Side-chain replacements in a nanobody modelled against DNA polymerase III subunit delta

The site posed a problem of mixed chemistry. It combined helices, whose leucines and alanines lay among charged residues, with loops offering exposed backbone groups, so a binder had to cover nonpolar surface without stranding polar atoms. The target was DNA polymerase III subunit delta from Paracoccaceae, possibly a single domain of it. All structures and outcomes here reflect a computational prediction of the interface, and none was measured in a laboratory.

Target sequence: MTLSHPGLATLRRPGLLMQAARHGLAHYRRARLLPRLLGGETRPERALPRLIEAEARLEETRLRGDAAYSIPAHVEMLVALLAEARLAAGRPVG

Starting nanobody sequence: EVQLVESGGGLVQAGESLRLSCAASGSISNFYNVGWYRQPPGKQREGVAAIILGLGIKYAESVKGRFAISKANAKNTVYLQMNSLRPEDTAVYYCKVVSTSGSYWGQGTQVTVSS

The two are predicted to dock like this:
């Protein structure tokens, strides 16, 4: 049986957005930000898939040039996504 | 549902190398995070190495420079190359992935390093 899975997922976003998001990790406050973004979901393994979907929709609006697209909102979503990805990986790593 | 099968564990002497494999089977999924974790005898499970979405590869300080995590996308398999093994690396090693459908753990593979 041949495995057809694409392997590990990656984020392909502009470097300035990713740099801003990684910088914002130091100021990430899970209890403050995550409920606003997800309406209360806080477990890392359940939060991460939802953040990925929400971030993908923001990326779609960026690519289309949607007038409602907000760079600060996208950075904020990416901060939460990266932070939750780190939490889902567990405390001793990194 | 994703099932993970670890392999490559065994008994080796200090200074030797082992390569662990973690192959996914079952339902189709996209992995966001993959990692290797270990549980030494009588201790809590701890992270060893991970590839984290958006953040890249991270290692526990105790294994940095000796262990290397890698992946083979075509085979949906993650590897842990363990070089210069020490008795304190003795543990059950677990693979963990995070996908759209949730987090999944393998059942573990024993690594024993004798002095």
């Amino acid at each position: 049986m041949t495995l057809s899975h694409p392997g590990l997922a990656t984020l392909r976003r502009p470097g300035l957005l990713m740099q801003a998001a990684r910088h914002g990790l130091a100021h990430y406050r899970r209890a403050r930000l995550l409920p606003r973004l997800l309406g209360g979901e806080t477990r890392p393994e359940r939060a991460l898939p939802r953040l990925i979907e929400a971030e993908a929709r923001l990326e779609e609006t960026r690519l289309r040039g949607d007038a409602a697209y907000s760079i600060p909102a996208h950075v904020e979503m990416l901060v939460a996504l990266l932070a939750e990805a780190r939490l889902a990986a567990g405390r001793p790593v990194g | 549902e994703v099932q993970l099968v670890e392999s490559g564990g065994g008994l080796v002497q200090a200074g030797e190398s082992l390569r662990l494999s973690c192959a996914a089977s079952g339902s189709i999924s996209n992995f966001y995070n993959v990692g290797w974790y270990r549980q030494p005898p009588g201790k809590q499970r701890e992270g060893v190495a991970a590839i984290i979405l958006g953040l890249g590869i991270k290692y526990a300080e105790s294994v940095k420079g000796r262990f290397a995590i890698s992946k083979a996308n075509a085979k949906n398999t993650v590897y842990l190359q363990m070089n210069s093994l020490r008795p304190e690396d003795t543990a059950v090693y677990y693979c963990k992935v995070v996908s759209t459908s949730g987090s999944y753990w393998g059942q573990g593979t024993q690594v024993t390093v004798s002095s």

Residues were numbered sequentially along each chain, not by an antibody scheme. In the starting model, the binder's CDR1 met the target's N-terminal loop and the helix bearing Leu48, Pro49 and Ile52. CDR2 lay against the target helix running from Leu81 to Ala89, whose backbone also formed hydrogen bonds with the binder's Asn33, Tyr37 and Lys96. Each step made one replacement in the incumbent, the best design up to that point.

Step 1 put valine in place of Leu53 in CDR2, and the variant scored level with the starting design, which remained the incumbent. Leucine had rested against the target's Thr10, Ile52 and Leu81, whereas the shorter valine met its Leu11. One nonpolar contact apparently made up for the others.

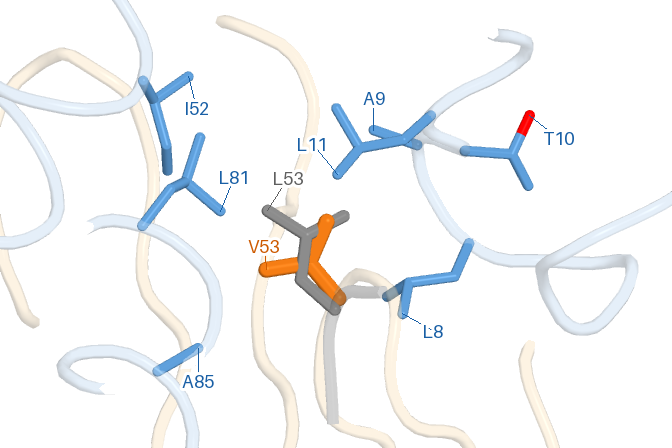
Valine in place of binder Leu53 near target Thr10, Leu11, Ile52 and Leu81, with the old side chain gray, the new one orange and target residues blue. Each close-up shows one of several predicted models, with close polar atoms joined by dashes; only those that persist from model to model count as bonds in the text.

Step 2, methionine in place of Lys96 in CDR3, was a large predicted loss. Lysine had donated a hydrogen bond to the backbone of target Ala88, and without it the complex could not be modelled with confidence. Methionine has a similar reach but no charge or donor group, which suggested that the amine was what mattered.

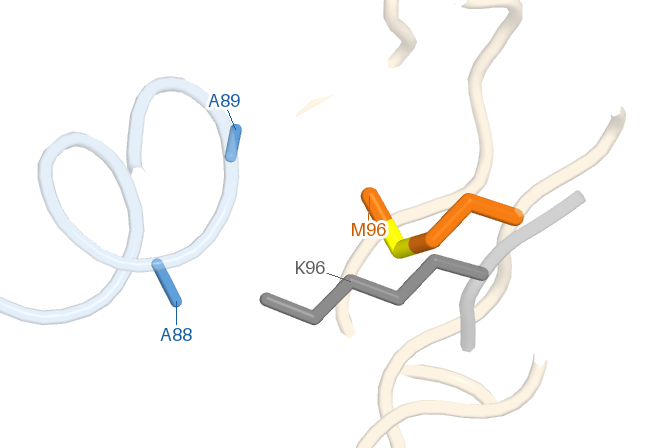
Methionine in place of binder Lys96, with target Ala88 and Ala89.

With isoleucine in place of Lys58 in CDR2, step 3 scored far below the incumbent. The lysine had held no consistent contact with the target, yet the variant had no reliable binding arrangement. The contacts did not explain this result.

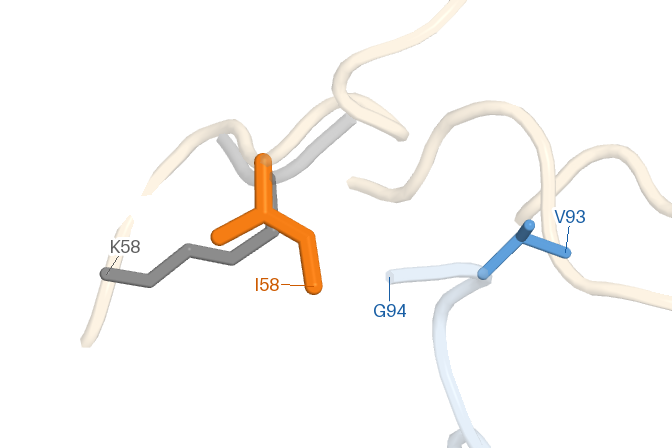
Isoleucine in place of binder Lys58, with target Val93 and Gly94.

Step 4 introduced serine in place of Gly26 in CDR1 and gave a poorer predicted binder. Neither residue engaged the target steadily, but the binder shifted, losing the backbone hydrogen bond from its Phe31 to target Ala9 and the contact of its Leu53 with target Thr10. Glycine may have allowed a loop conformation less accessible to serine.

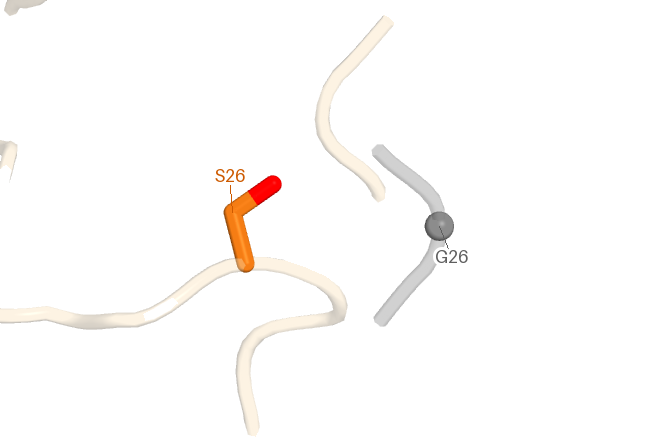
Serine in place of binder Gly26, with the old binder superimposed on the new pose and no target residue near enough to draw.

Histidine in place of Ile28 in CDR1, at step 5, outperformed the starting design in silico and became the incumbent. Neither side chain had a lasting target contact. The change appeared in CDR3, where Lys96 gained a salt bridge to target Glu45 and Val98 settled against the same glutamate. The benefit was presumably indirect, though the contacts did not reveal how it was transmitted.

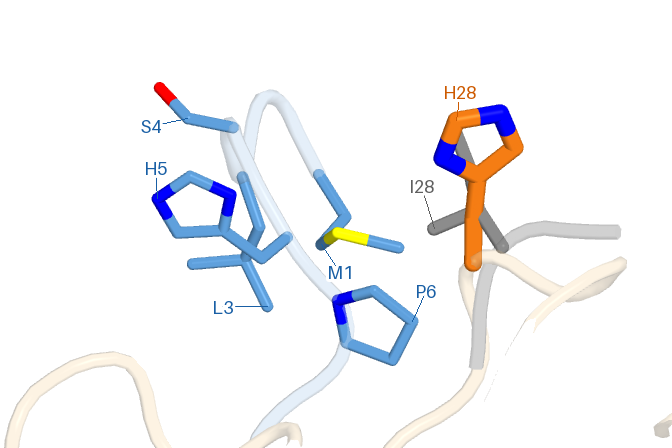
Histidine in place of binder Ile28, with target Met1, Leu3, Ser4, His5 and Pro6.

Step 6 placed glutamate in place of Gly54 in CDR2 and scored below the new incumbent. Glycine had only grazed the target's Leu11, Met18, Arg22 and Leu82. Glutamate pressed against the nonpolar members of that group, hydrogen-bonded to the Leu11 backbone, and engaged Arg22 through a salt bridge and a backbone hydrogen bond. However, the binder moved: its Tyr37, Arg45 and Trp105 reached target Pro92, while its Tyr32 left target Leu48 and Pro49 and its Leu53 left target Thr10. Making room for a side chain seemed to cost more than the new interactions returned.

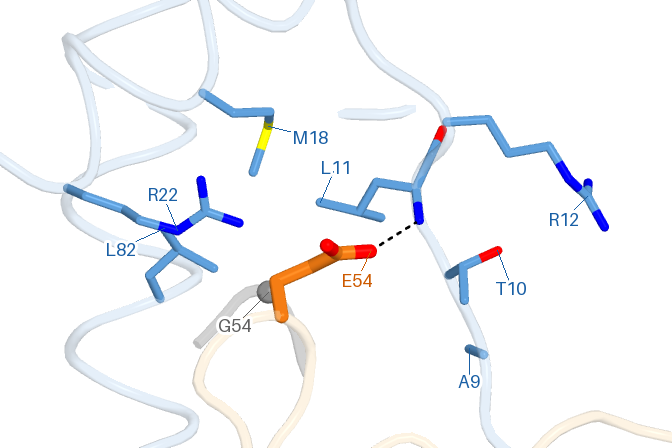
Glutamate in place of binder Gly54, with target residues including Leu11, Met18, Arg22 and Leu82.

A large predicted loss followed at step 7 from threonine in place of Val98 in CDR3. Valine had lain against target Glu45 and Ala88, but threonine only brushed Ala88. Because the two are nearly the same shape, the likely cause was the exchange of a methyl for a hydroxyl, which is costly to bury without a partner.

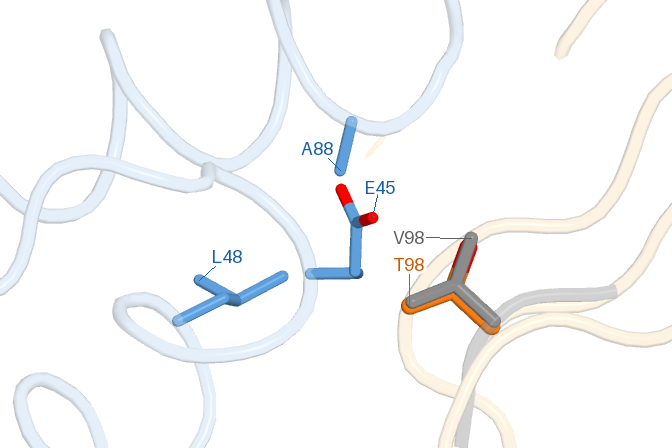
Threonine in place of binder Val98, with target Glu45, Leu48 and Ala88.

In step 8, phenylalanine in place of Tyr32 in CDR1 underperformed in silico. The ring kept its contacts with target Ala9, Leu48, Pro49 and Ile52, but the binder's Lys96 and Val98 both lost their hold on target Glu45. The tyrosine hydroxyl may have helped position CDR3, although no hydrogen bond from it to the target was seen.

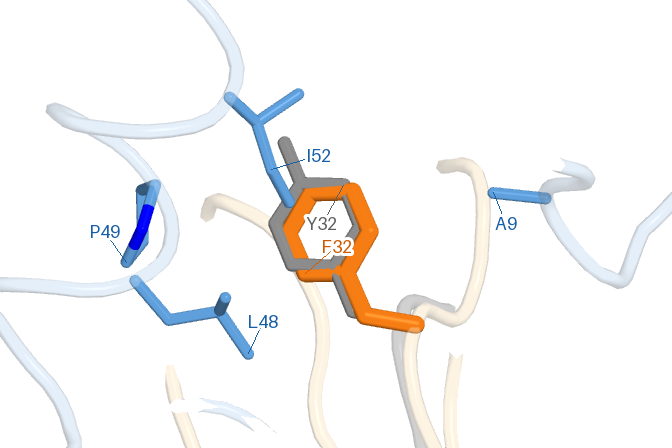
Phenylalanine in place of binder Tyr32, with target Ala9, Leu48, Pro49 and Ile52.

Step 9, phenylalanine in place of Leu55 in CDR2, produced a poorer predicted binder. The ring retained leucine's contacts with target Leu82 and Arg86 and exchanged Arg22 for Leu25. Elsewhere, the binder's Val98 took over target Leu48 and Pro49 from its Tyr32, and its Leu53 lost target Ala9. The bulkier group probably disturbed the fit across the interface.

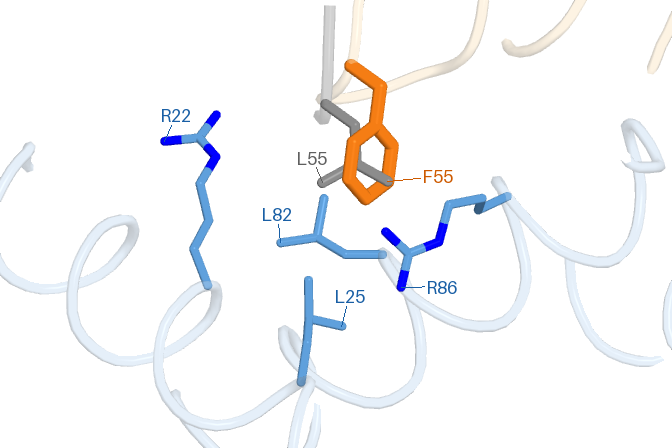
Phenylalanine in place of binder Leu55, with target Arg22, Leu25, Leu82 and Arg86.

Leucine in place of Ile51 in CDR2 made step 10 a predicted loss. Both isomers contacted target Leu8, so the contacts offered no explanation. Isoleucine's branching next to the backbone may simply have suited this strand better.

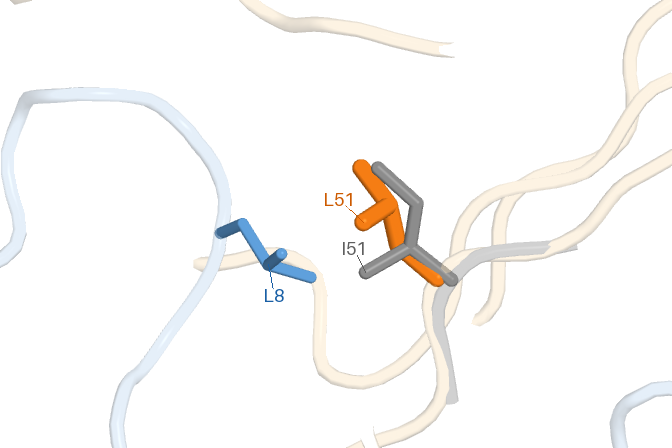
Leucine in place of binder Ile51, with target Leu8.

Step 11 put isoleucine in place of Leu55 and scored far below the incumbent. Leucine had fitted among target Arg22, Leu82 and Arg86, whereas the variant yielded no trustworthy model of the complex. Taken with the phenylalanine result, this implied that the position depended on leucine's shape as well as its hydrophobicity.

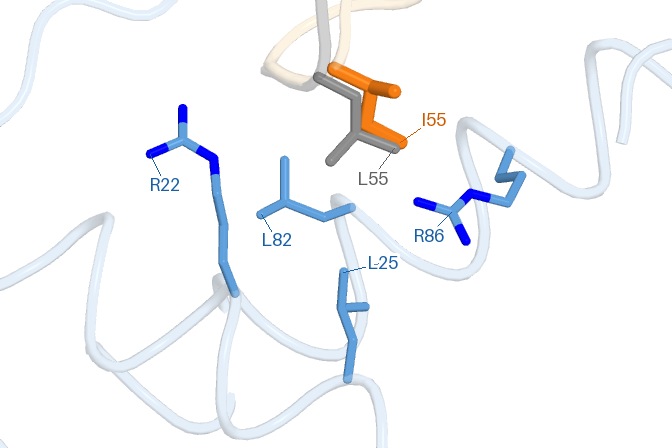
Isoleucine in place of binder Leu55, with target Arg22, Leu25, Leu82 and Arg86.

At step 12, valine in place of the binder's Ile52 in CDR2 underperformed in silico. Isoleucine had spanned target Ala85, Arg86 and Ala89, while valine, one carbon smaller, reached only Ala85. The binder's Tyr32 also lost target Leu48 and Pro49, and its Leu53 lost target Ala9. The longer side chain appeared to help seat the nanobody on this helix.

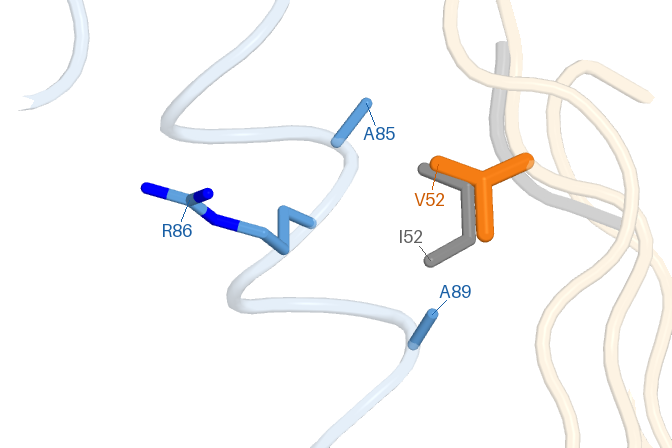
Valine in place of binder Ile52, with target Ala85, Arg86 and Ala89.

Valine in place of Ser29 in CDR1, at step 13, also scored below the incumbent. Serine had made no regular contact, and valine just skimmed target Pro6 and Gly7. The binder's Asn73 gained a hydrogen bond to the backbone of target Leu8, but its Tyr32 lost target Leu48 and its Val98 lost target Glu45. The contacts surrendered on the helix were probably the more valuable ones.

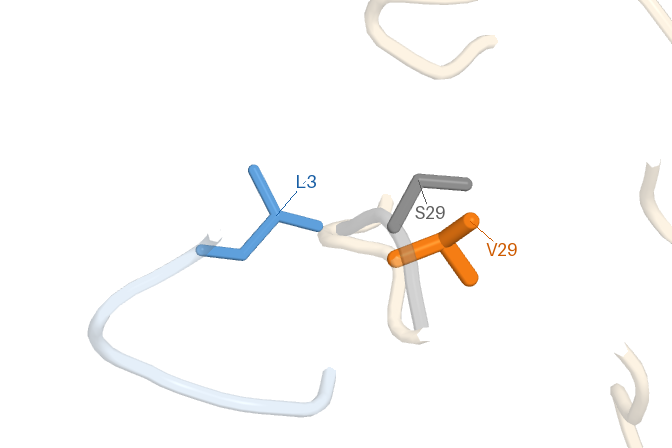
Valine in place of binder Ser29, with target Leu3.

Step 14 introduced alanine in place of Ser103 in CDR3, a predicted gain that was carried forward alongside His28. Serine had hydrogen-bonded to target Glu45, and alanine rested against that residue instead. The binder's Leu53 meanwhile traded target Ala9 for Met1. An exposed hydrogen bond competes with water and may have contributed little, particularly with the binder's Lys96 available to pair with the carboxylate.

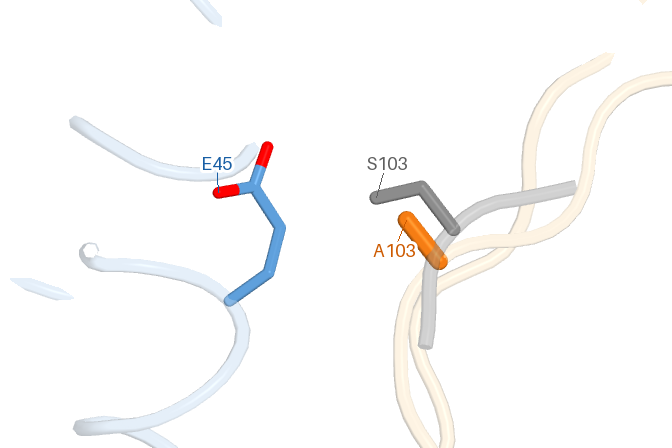
Alanine in place of binder Ser103, with target Glu45.

With arginine in place of Thr100 in CDR3, step 15 gave a better predicted binder and a new incumbent. Threonine had made only glancing contact with target Pro49, whereas arginine formed a salt bridge with target Glu53. Contacts also shifted at the target's N-terminus: the binder's Asn30 moved from Leu3 to Gly7 and Leu8, and its Leu53 regained Ala9, while its Phe31 no longer lay against Gly7 nor its Tyr32 against Met1. The long cationic side chain plausibly helped by reaching an acid that threonine could not.

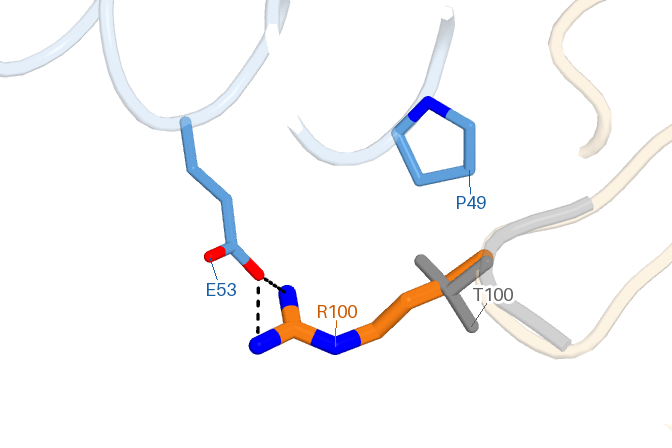
Arginine in place of binder Thr100, with target Pro49 and Glu53.

Step 16, asparagine in place of Gly54, fell far below that incumbent in silico. Asparagine preserved glycine's backbone hydrogen bond to target Arg22, and it both contacted target Leu11 and hydrogen-bonded to its backbone. As with glutamate, the binder's Tyr37, Arg45 and Trp105 met target Pro92 while its Leu53 lost target Thr10. The same rearrangement with a charged and a neutral residue suggested that the difficulty lay in having a side chain here.

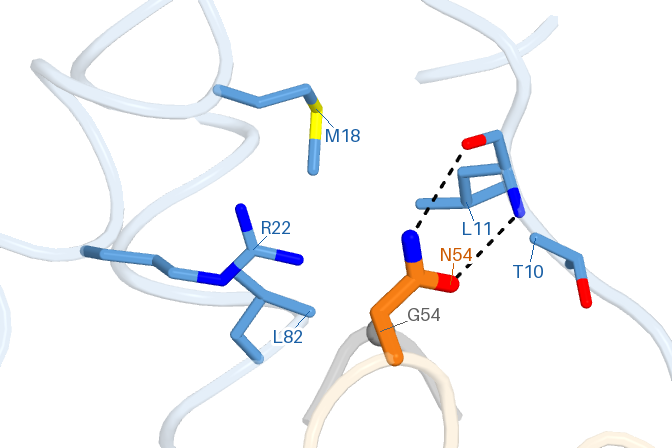
Asparagine in place of binder Gly54, with target Thr10, Leu11, Met18, Arg22 and Leu82.

The best design overall was the incumbent from step 15, carrying His28, Ala103 and Arg100. It scored far above the starting nanobody, and its interface was predicted with confidence.

Final nanobody sequence: EVQLVESGGGLVQAGESLRLSCAASGSHSNFYNVGWYRQPPGKQREGVAAIILGLGIKYAESVKGRFAISKANAKNTVYLQMNSLRPEDTAVYYCKVVSRSGAYWGQGTQVTVSS

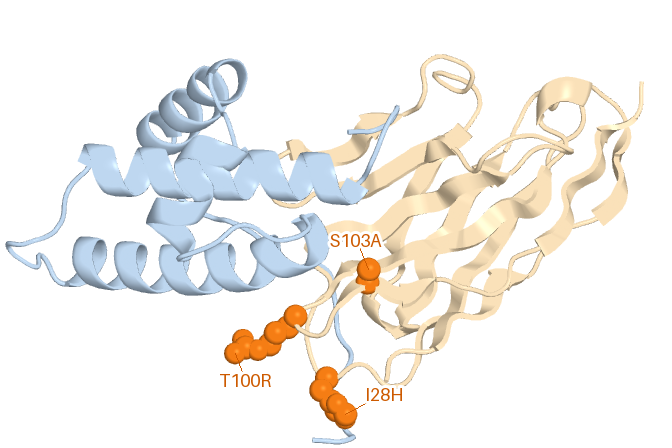
The whole final complex, with the target pale blue, the binder pale orange and side chains that differ from the start shown as orange spheres.

The predictions favored a binder that met the target's acidic helix with complementary charge and small nonpolar groups: Lys96 paired with target Glu45 and the Ala88 backbone, Arg100 paired with target Glu53, and Val98 and Ala103 set against Glu45. In CDR1 they favored Tyr32, hydroxyl included, over target Leu48, Pro49 and Ile52, and histidine over isoleucine at position 28. In CDR2 they favored exact aliphatic shapes, with Ile51 on target Leu8, Ile52 on target Ala85 and Ala89, and Leu55 on target Leu82 and Arg86, although position 53 tolerated valine. Hydrogen bonds from the binder's Phe31, Asn33 and Tyr37 to the target backbone were present in both the starting and final models.

The predictions disfavored replacing the binder's Gly26 or Gly54, substituting nonpolar residues for its Ser29, Lys58 or Lys96, placing a hydroxyl at position 98, and altering size or branching at positions 51, 52 and 55. Added contacts tended to bring no predicted benefit when they displaced Tyr32 from target Leu48 or drew CDR3 away from target Glu45.